Side-chain replacements in an antibody Fv against an SB domain-containing protein

The target was an SB domain-containing protein from Pentapetalae, modelled with this sequence: MLSEQIGEVANAIKKMSQNQLDVAELYKEVMEIEGFDEATLAHAFDYLVDKERVAKAFIVKSVKLKKLWLEDFLNRRESGY

The starting heavy (HC) and light (LC) chains, each numbered sequentially, were: VH: QVQLKESGPGLVAPSQSLSITCTVSGFSLTRNEVNWIRQPPGKGLEWLGMILPSGGVLYNSALKSRLSITKDNSKSQVFLKMNSLQTDDTARYYCARRYFLSVYGGGFDYWGQGTLVTVSA VL: DIQMTQTTSSLSASLGDRVTISCRASHDVKKFLNWYQQKPDGTLKLLIYYTDRLQSGVPSRFSGSGSGTDYSLTISNLEQEDVATYFCQQSNKSPTTFGGGTKLEIK

Modelled complex:
Amino acid sequence: MLSEQIGEVANAIKKMSQNQLDVAELYKEVMEIEGFDEATLAHAFDYLVDKERVAKAFIVKSVKLKKLWLEDFLNRRESGY
Amino acid sequence: QVQLKESGPGLVAPSQSLSITCTVSGFSLTRNEVNWIRQPPGKGLEWLGMILPSGGVLYNSALKSRLSITKDNSKSQVFLKMNSLQTDDTARYYCARRYFLSVYGGGFDYWGQGTLVTVSA
Amino acid sequence: DIQMTQTTSSLSASLGDRVTISCRASHDVKKFLNWYQQKPDGTLKLLIYYTDRLQSGVPSRFSGSGSGTDYSLTISNLEQEDVATYFCQQSNKSPTTFGGGTKLEIK
Repeated sequence: MLSEQIGEVANAIKKMSQNQLDVAELYKEVMEIEGFDEATLAHAFDYLVDKERVAKAFIVKSVKLKKLWLEDFLNRRESGY
Repeated sequence: QVQLKESGPGLVAPSQSLSITCTVSGFSLTRNEVNWIRQPPGKGLEWLGMILPSGGVLYNSALKSRLSITKDNSKSQVFLKMNSLQTDDTARYYCARRYFLSVYGGGFDYWGQGTLVTVSA
Repeated sequence: DIQMTQTTSSLSASLGDRVTISCRASHDVKKFLNWYQQKPDGTLKLLIYYTDRLQSGVPSRFSGSGSGTDYSLTISNLEQEDVATYFCQQSNKSPTTFGGGTKLEIK
């Protein structure tokens, strides 16, 4: 009973650590995107680092989908949202 | 009406620090980027750095060790500090808003009038 | 850093003329190229962004073109109020950098 509960806690901690946002990877993935100026990419990175779940989804997107996400992100800011 | 205005010391001695305040109105620092640019008399423009809505800062790498850019969103103020001034830091210092555009990037669409800083013994 | 070169530092033209100001980058700036007008009193104004996009409130006699490393600003039907210094700026890479400026005067 007690050893089983300790094992369950250890698994939960492992799952939490495996879900951590890798900020260095996010920076690399954002700043390497072609077709955008560096200041715009820095702005997008700062937004993403503050939105962990959005950032995790962004990292796994294809290059094409990352660019579409950035276009949508910038258009929302241009329209004043 | 979007406006930016720089306020600085005018005259500063060599080796001292420069502090300039950019006061903005007509837009929020939580949604807009502000840039610092200087122009030595009779010469061209040099970008010093920028502060993002988040508070993140990009610096001109040639000057990074001497620069600090900070802001107070509630006061609508952006601050430039430059250490270890020399006579070749004599320039007109401008703050400017970067218009945030989609994939077309952005230019500096509003500028302050600039403040002259003279570094002289 | 990307160096921006405006080889013509001073240009003289007549009212009504068409003038072209050149700007060359040391590296491809991917059309992230802006143009500014600086009046004699030191005030600065954005004219063109992203190579050829006209900023709101700027007269249509201003136009931009270019790609890669070679860019230009064209002012058609030159007016007295166009007496100014014109700067190009690349905004592709940090640090953003400016050309040395081209001073336009009326004969």

All structures and effects on binding were computational predictions, and none was measured.

(1) LC p.Phe32Arg was predicted to be harmful, so the starting design remained the parent, the best design so far. The phenylalanine had rested against the target loop of Gly35, Phe36 and Asp37, whereas the mutant could not be placed reliably. This loop appeared to suit a ring better than a flexible cation, despite its acidic residue.

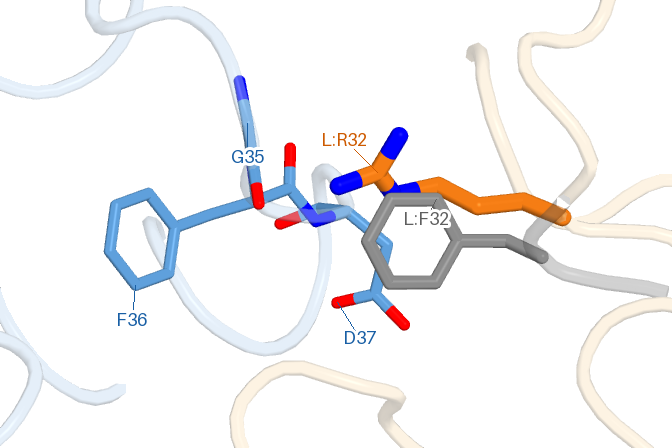
LC p.Phe32Arg is shown with the old side chain in gray, the new one in orange and target Gly35, Phe36 and Asp37 in blue. In every panel, a dashed line is a polar contact in that particular model; a bond that most other predictions lack is treated as absent in the text.

(2) HC p.Ser54Arg was predicted to be helpful and was carried forward. The serine in CDR-H2 had hydrogen-bonded to target Asp46. Arginine held that residue through a backbone hydrogen bond and added a salt bridge to target Asp50. Reaching a second carboxylate probably outweighed any repulsion from nearby target Lys51.

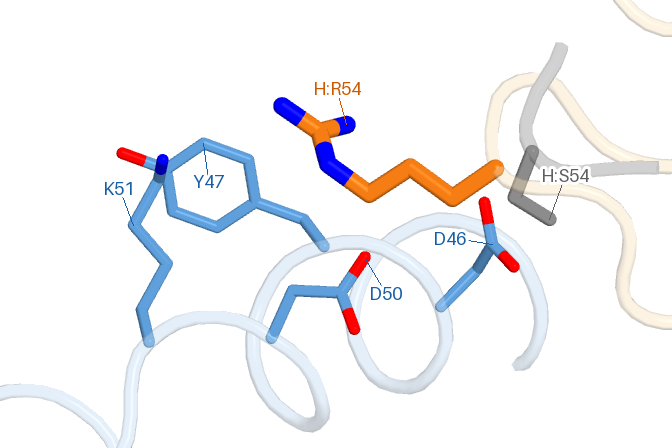
HC p.Ser54Arg is shown with target Asp46, Tyr47, Asp50 and Lys51.

(3) HC p.Leu101Lys, in CDR-H3, was predicted to be helpful and entered the parent. Leucine had made no consistent contact, while lysine lay against target Glu78. Complementary charge may have contributed, although no salt bridge was seen.

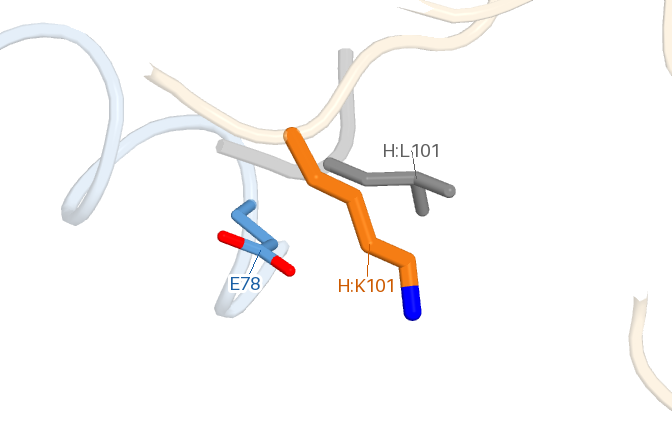
HC p.Leu101Lys is shown with target Glu78.

(4) Together, HC p.Arg31Ser, HC p.Arg54Asn and LC p.Ser94Trp were predicted to be very harmful and were discarded. In the parent, HC Arg31 had contacted target Arg77 and Tyr81, HC Arg54 had engaged target Asp46 and Asp50, and LC Ser94 had made a backbone hydrogen bond with target Glu38. The mutant had no dependable binding mode. Lost charge near the aspartates or added bulk in CDR-L3 could have been responsible, but the effects were not separable.

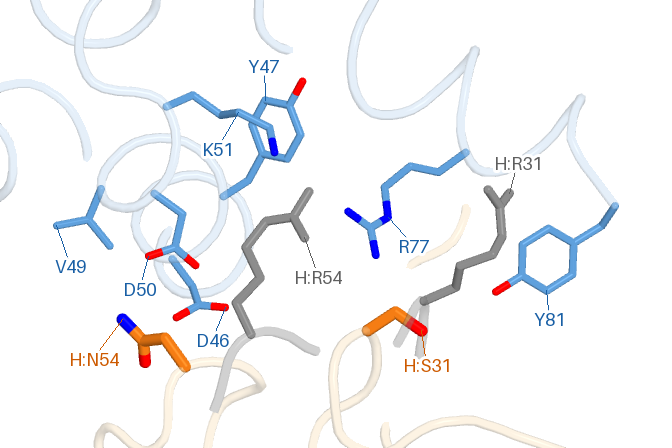
HC p.Arg54Asn and HC p.Arg31Ser are shown with target residues including Asp46, Asp50, Arg77 and Tyr81.

(5) HC p.Leu52Gln was predicted to be very harmful, and the parent was retained. Leucine had fitted against Ala42, His43 and Asp46 on a target helix; with glutamine, the placement of the antibody became uncertain. A polar amide was presumably a poor substitute for a hydrophobic side chain covering this helical face.

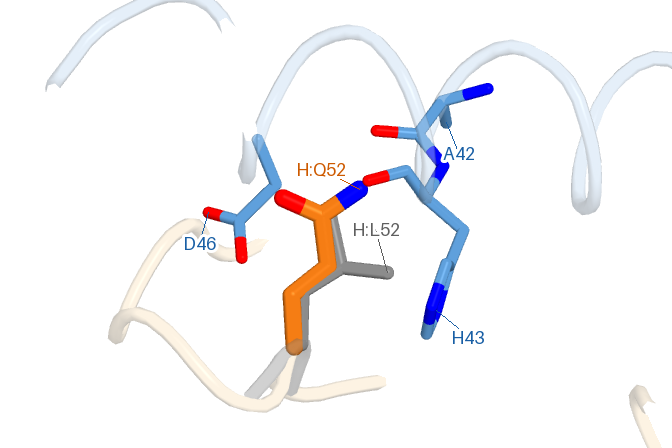
HC p.Leu52Gln is shown with target Ala42, His43 and Asp46, with the mutant superimposed on the parent's pose.

(6) The mutant combining HC p.Pro53Ser, HC p.Lys101Arg and HC p.Gly105Gln was predicted to be harmful and was set aside. Serine exchanged proline's packing against target His43 for a hydrogen bond, arginine only grazed target Glu78, and glutamine remained as peripheral as glycine. The antibody shifted, costing HC Leu52 its contact with target His43 and loosening HC Arg54 from target Asp46 and Asp50. Proline may have held CDR-H2 in shape, although its replacement was not tested alone.

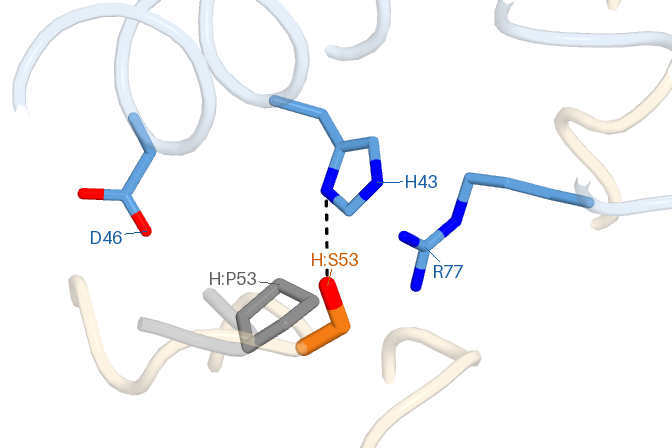
HC p.Pro53Ser is shown with target His43, Asp46 and Arg77.

(7) HC p.Phe100Tyr was predicted to be harmful and was not kept. Phenylalanine had nestled among target Thr40, His43, Leu74 and Arg77. Tyrosine added a hydrogen bond to target His43 but lost the contact with Thr40, while LC Lys30 gained a salt bridge to target Glu34. The new polar interactions apparently did not repay the cost of accommodating a hydroxyl.

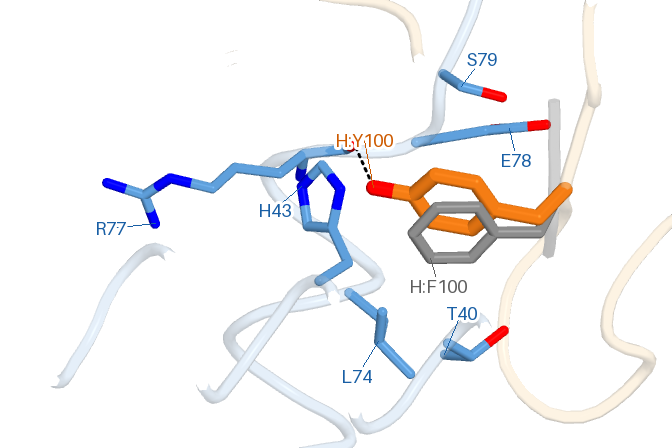
HC p.Phe100Tyr is shown with target residues including Thr40, His43, Leu74 and Arg77.

(8) HC p.Arg31Ser, HC p.Glu33Leu and the reversion HC p.Lys101Leu were jointly predicted to be helpful, and all were carried forward. HC Ser31 lacked arginine's contacts with target Arg77 and Tyr81. HC Leu33 gave up glutamate's hydrogen bond to target His43 and only brushed Ala39, while HC Leu101 met target Glu78 as lysine had. CDR-H2 also lost contacts, so the interactions did not explain the gain. Removing a negative charge facing an acidic target was one possible cause.

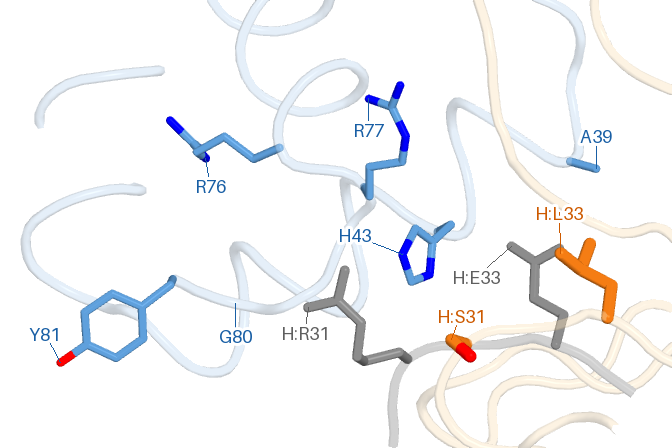
HC p.Arg31Ser and HC p.Glu33Leu are shown with target residues including Ala39, His43, Arg77 and Tyr81.

(9) Pairing HC p.Gly56Ser with LC p.Thr96Leu was predicted to be helpful, and this mutant became the parent. Serine hydrogen-bonded to target Asp46, where glycine had offered only its backbone, and HC Leu52 regained target His43. Neither residue at LC position 96 made a lasting target contact. A small hydroxyl donor plausibly suited the aspartate, but an indirect contribution from the leucine could not be excluded.

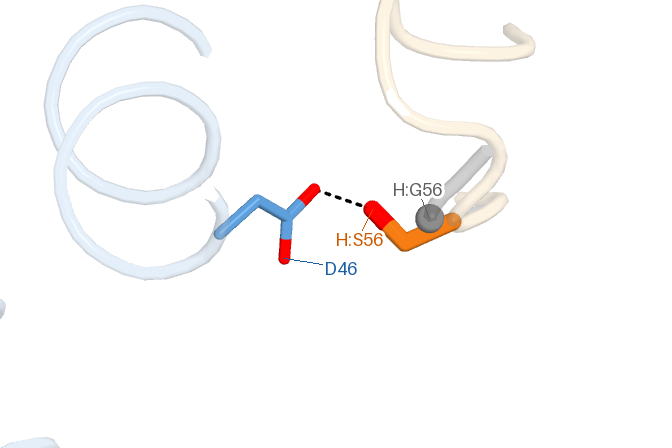
HC p.Gly56Ser is shown with target Asp46.

(10) LC p.Phe32His with LC p.Asn92Tyr was predicted to be harmless but no improvement, leaving the parent unchanged. Histidine covered less of the target loop than phenylalanine, keeping Asp37 and hydrogen-bonding to the Gly35 backbone. Tyrosine preserved asparagine's main-chain hydrogen bond with target Glu38 and leaned on Phe36 and Asp37. One ring may have supplied the packing that the other surrendered.

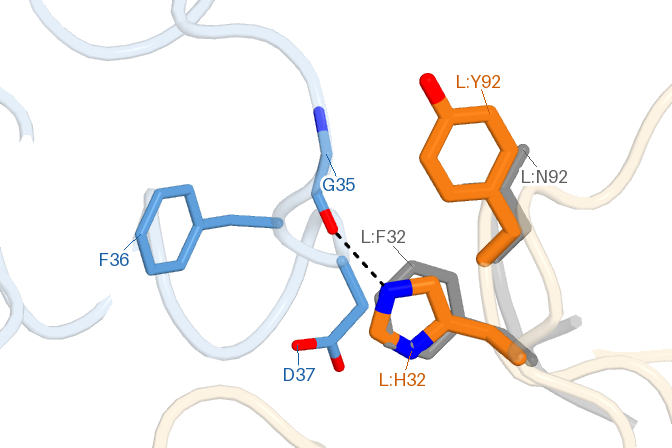
LC p.Phe32His and LC p.Asn92Tyr are shown with target Gly35, Phe36 and Asp37.

(11) HC p.Ser31Thr and HC p.Pro53Gln, made together, were predicted to be very harmful and were dropped. In this parent, HC Ser31 had formed a backbone hydrogen bond with target Arg77, and HC Pro53 had touched target His43. Neither new residue held a contact, and the antibody moved, separating HC Leu52 from target His43 and HC Arg54 from target Tyr47. As in mutant 6, this suggested a structural role for proline without isolating it.

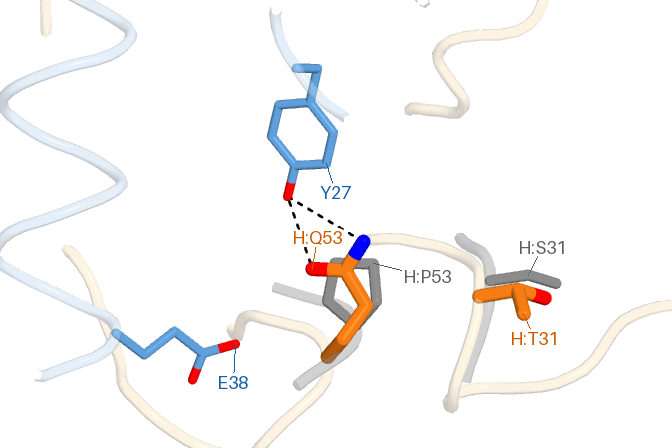
HC p.Pro53Gln and HC p.Ser31Thr are shown with target Tyr27 and Glu38, with the parent superimposed on the mutant's pose.

(12) HC p.Asn32Asp was predicted to be harmless, without benefit, and was not adopted. Asparagine in CDR-H1 had lacked a stable partner, whereas aspartate formed a salt bridge with target Arg77. The cost of desolvating the charges may have cancelled their attraction.

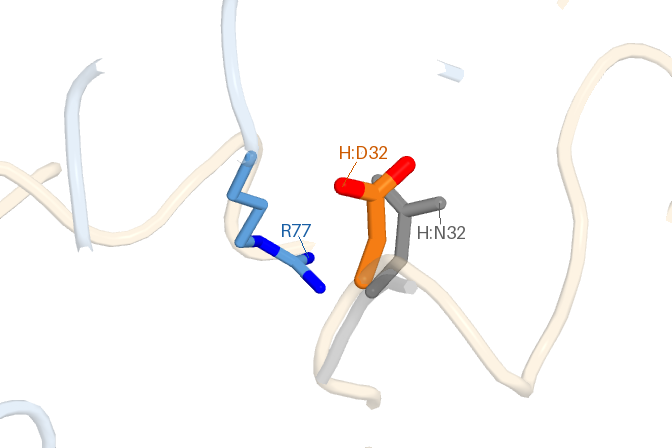
HC p.Asn32Asp is shown with target Arg77.

(13) Combining HC p.Phe100Tyr with LC p.Ser91Asp was predicted to be harmful, so the parent stood. Tyrosine lost phenylalanine's packing against target Thr40 and His43, although HC Leu58 gained a contact with target Ala39. The serine had skirted target Asp37, and aspartate brought a negative charge near both Asp37 and Glu38. Repulsion may have contributed, but tyrosine alone had already been unfavorable in mutant 7.

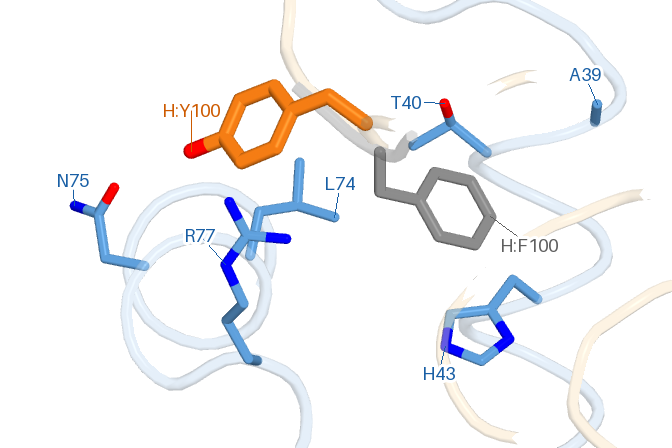
HC p.Phe100Tyr is shown with target residues including Ala39, Thr40, His43 and Leu74.

(14) The replacements HC p.Tyr99His, HC p.Leu101Ile and LC p.Phe32Ile were together predicted to be very harmful, and none was retained. The two HC positions had little or no target contact before or after. LC Ile32 kept target Asp37 but lost Gly35 and Phe36, and the binding orientation changed. Loss of the flat ring was a plausible cause, although altered CDR-H3 shape could also have mattered.

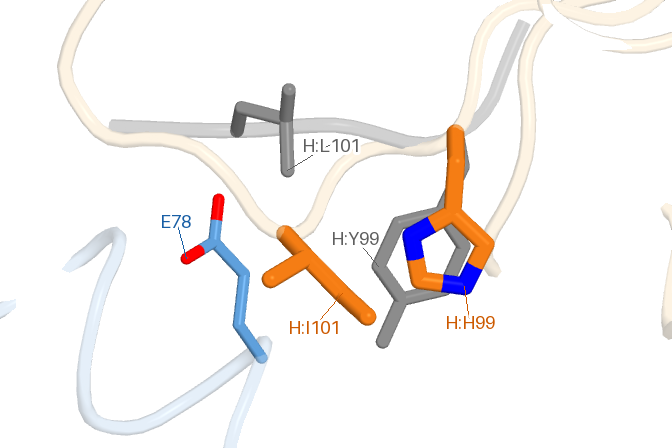
HC p.Leu101Ile and HC p.Tyr99His are shown with target Glu78.

(15) HC p.Arg98His was predicted to be very harmful and was rejected. Arginine in CDR-H3 had formed a salt bridge with target Asp37 and a hydrogen bond with Thr40, whereas the mutant yielded no trustworthy complex. Histidine, shorter and mostly neutral, probably could not reproduce these interactions.

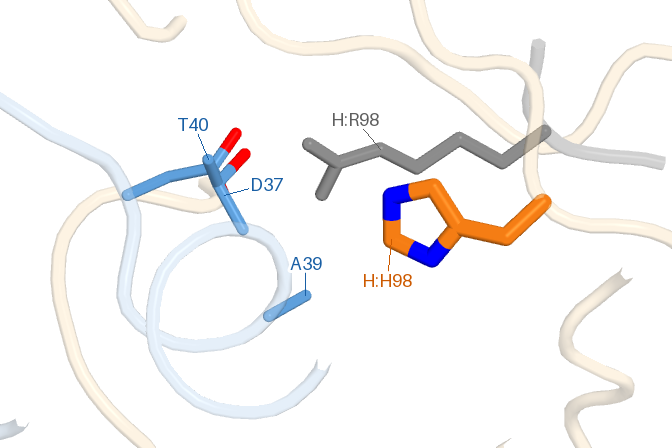
HC p.Arg98His is shown with target Asp37, Ala39 and Thr40.

Mutant 9 was the best design overall, with a confidently modelled interface and predicted binding far better than at the start. It carried HC p.Arg31Ser, HC p.Glu33Leu, HC p.Ser54Arg, HC p.Gly56Ser and LC p.Thr96Leu.

Its sequence was: VH: QVQLKESGPGLVAPSQSLSITCTVSGFSLTSNLVNWIRQPPGKGLEWLGMILPRGSVLYNSALKSRLSITKDNSKSQVFLKMNSLQTDDTARYYCARRYFLSVYGGGFDYWGQGTLVTVSA VL: DIQMTQTTSSLSASLGDRVTISCRASHDVKKFLNWYQQKPDGTLKLLIYYTDRLQSGVPSRFSGSGSGTDYSLTISNLEQEDVATYFCQQSNKSPLTFGGGTKLEIK

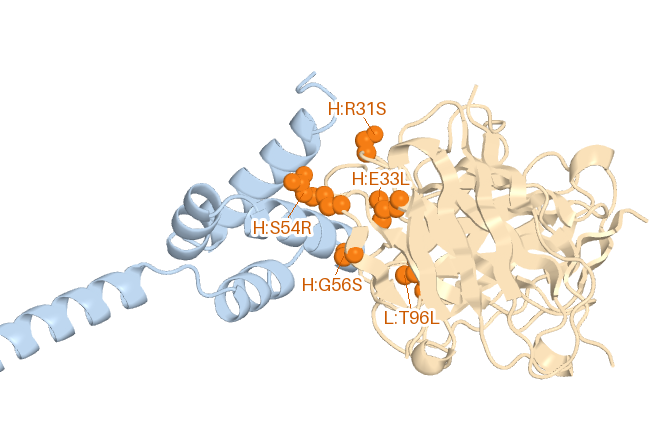
The final complex is shown with the target in pale blue, the binder in pale orange and the side chains that differ from the start as orange spheres.

Overall, the predictions favored long, positive side chains facing the target's aspartates: HC Arg98 at target Asp37 and HC Arg54 at target Asp46 and Asp50, possibly assisted by a small hydrogen-bond donor at HC position 56. Around target His43 they favored nonpolar packing by HC Leu52, HC Pro53 and HC Phe100. A ring at LC position 32 suited the target loop from Gly35 to Asp37, while LC Asn92 and LC Ser94 held target Glu38 through backbone hydrogen bonds. The changes to avoid were added polarity at HC positions 52 and 100, loss of HC Arg98, loss of the ring at LC position 32 and, less certainly, replacement of HC Pro53. An extra hydrogen bond or salt bridge was not in itself enough to improve predicted binding.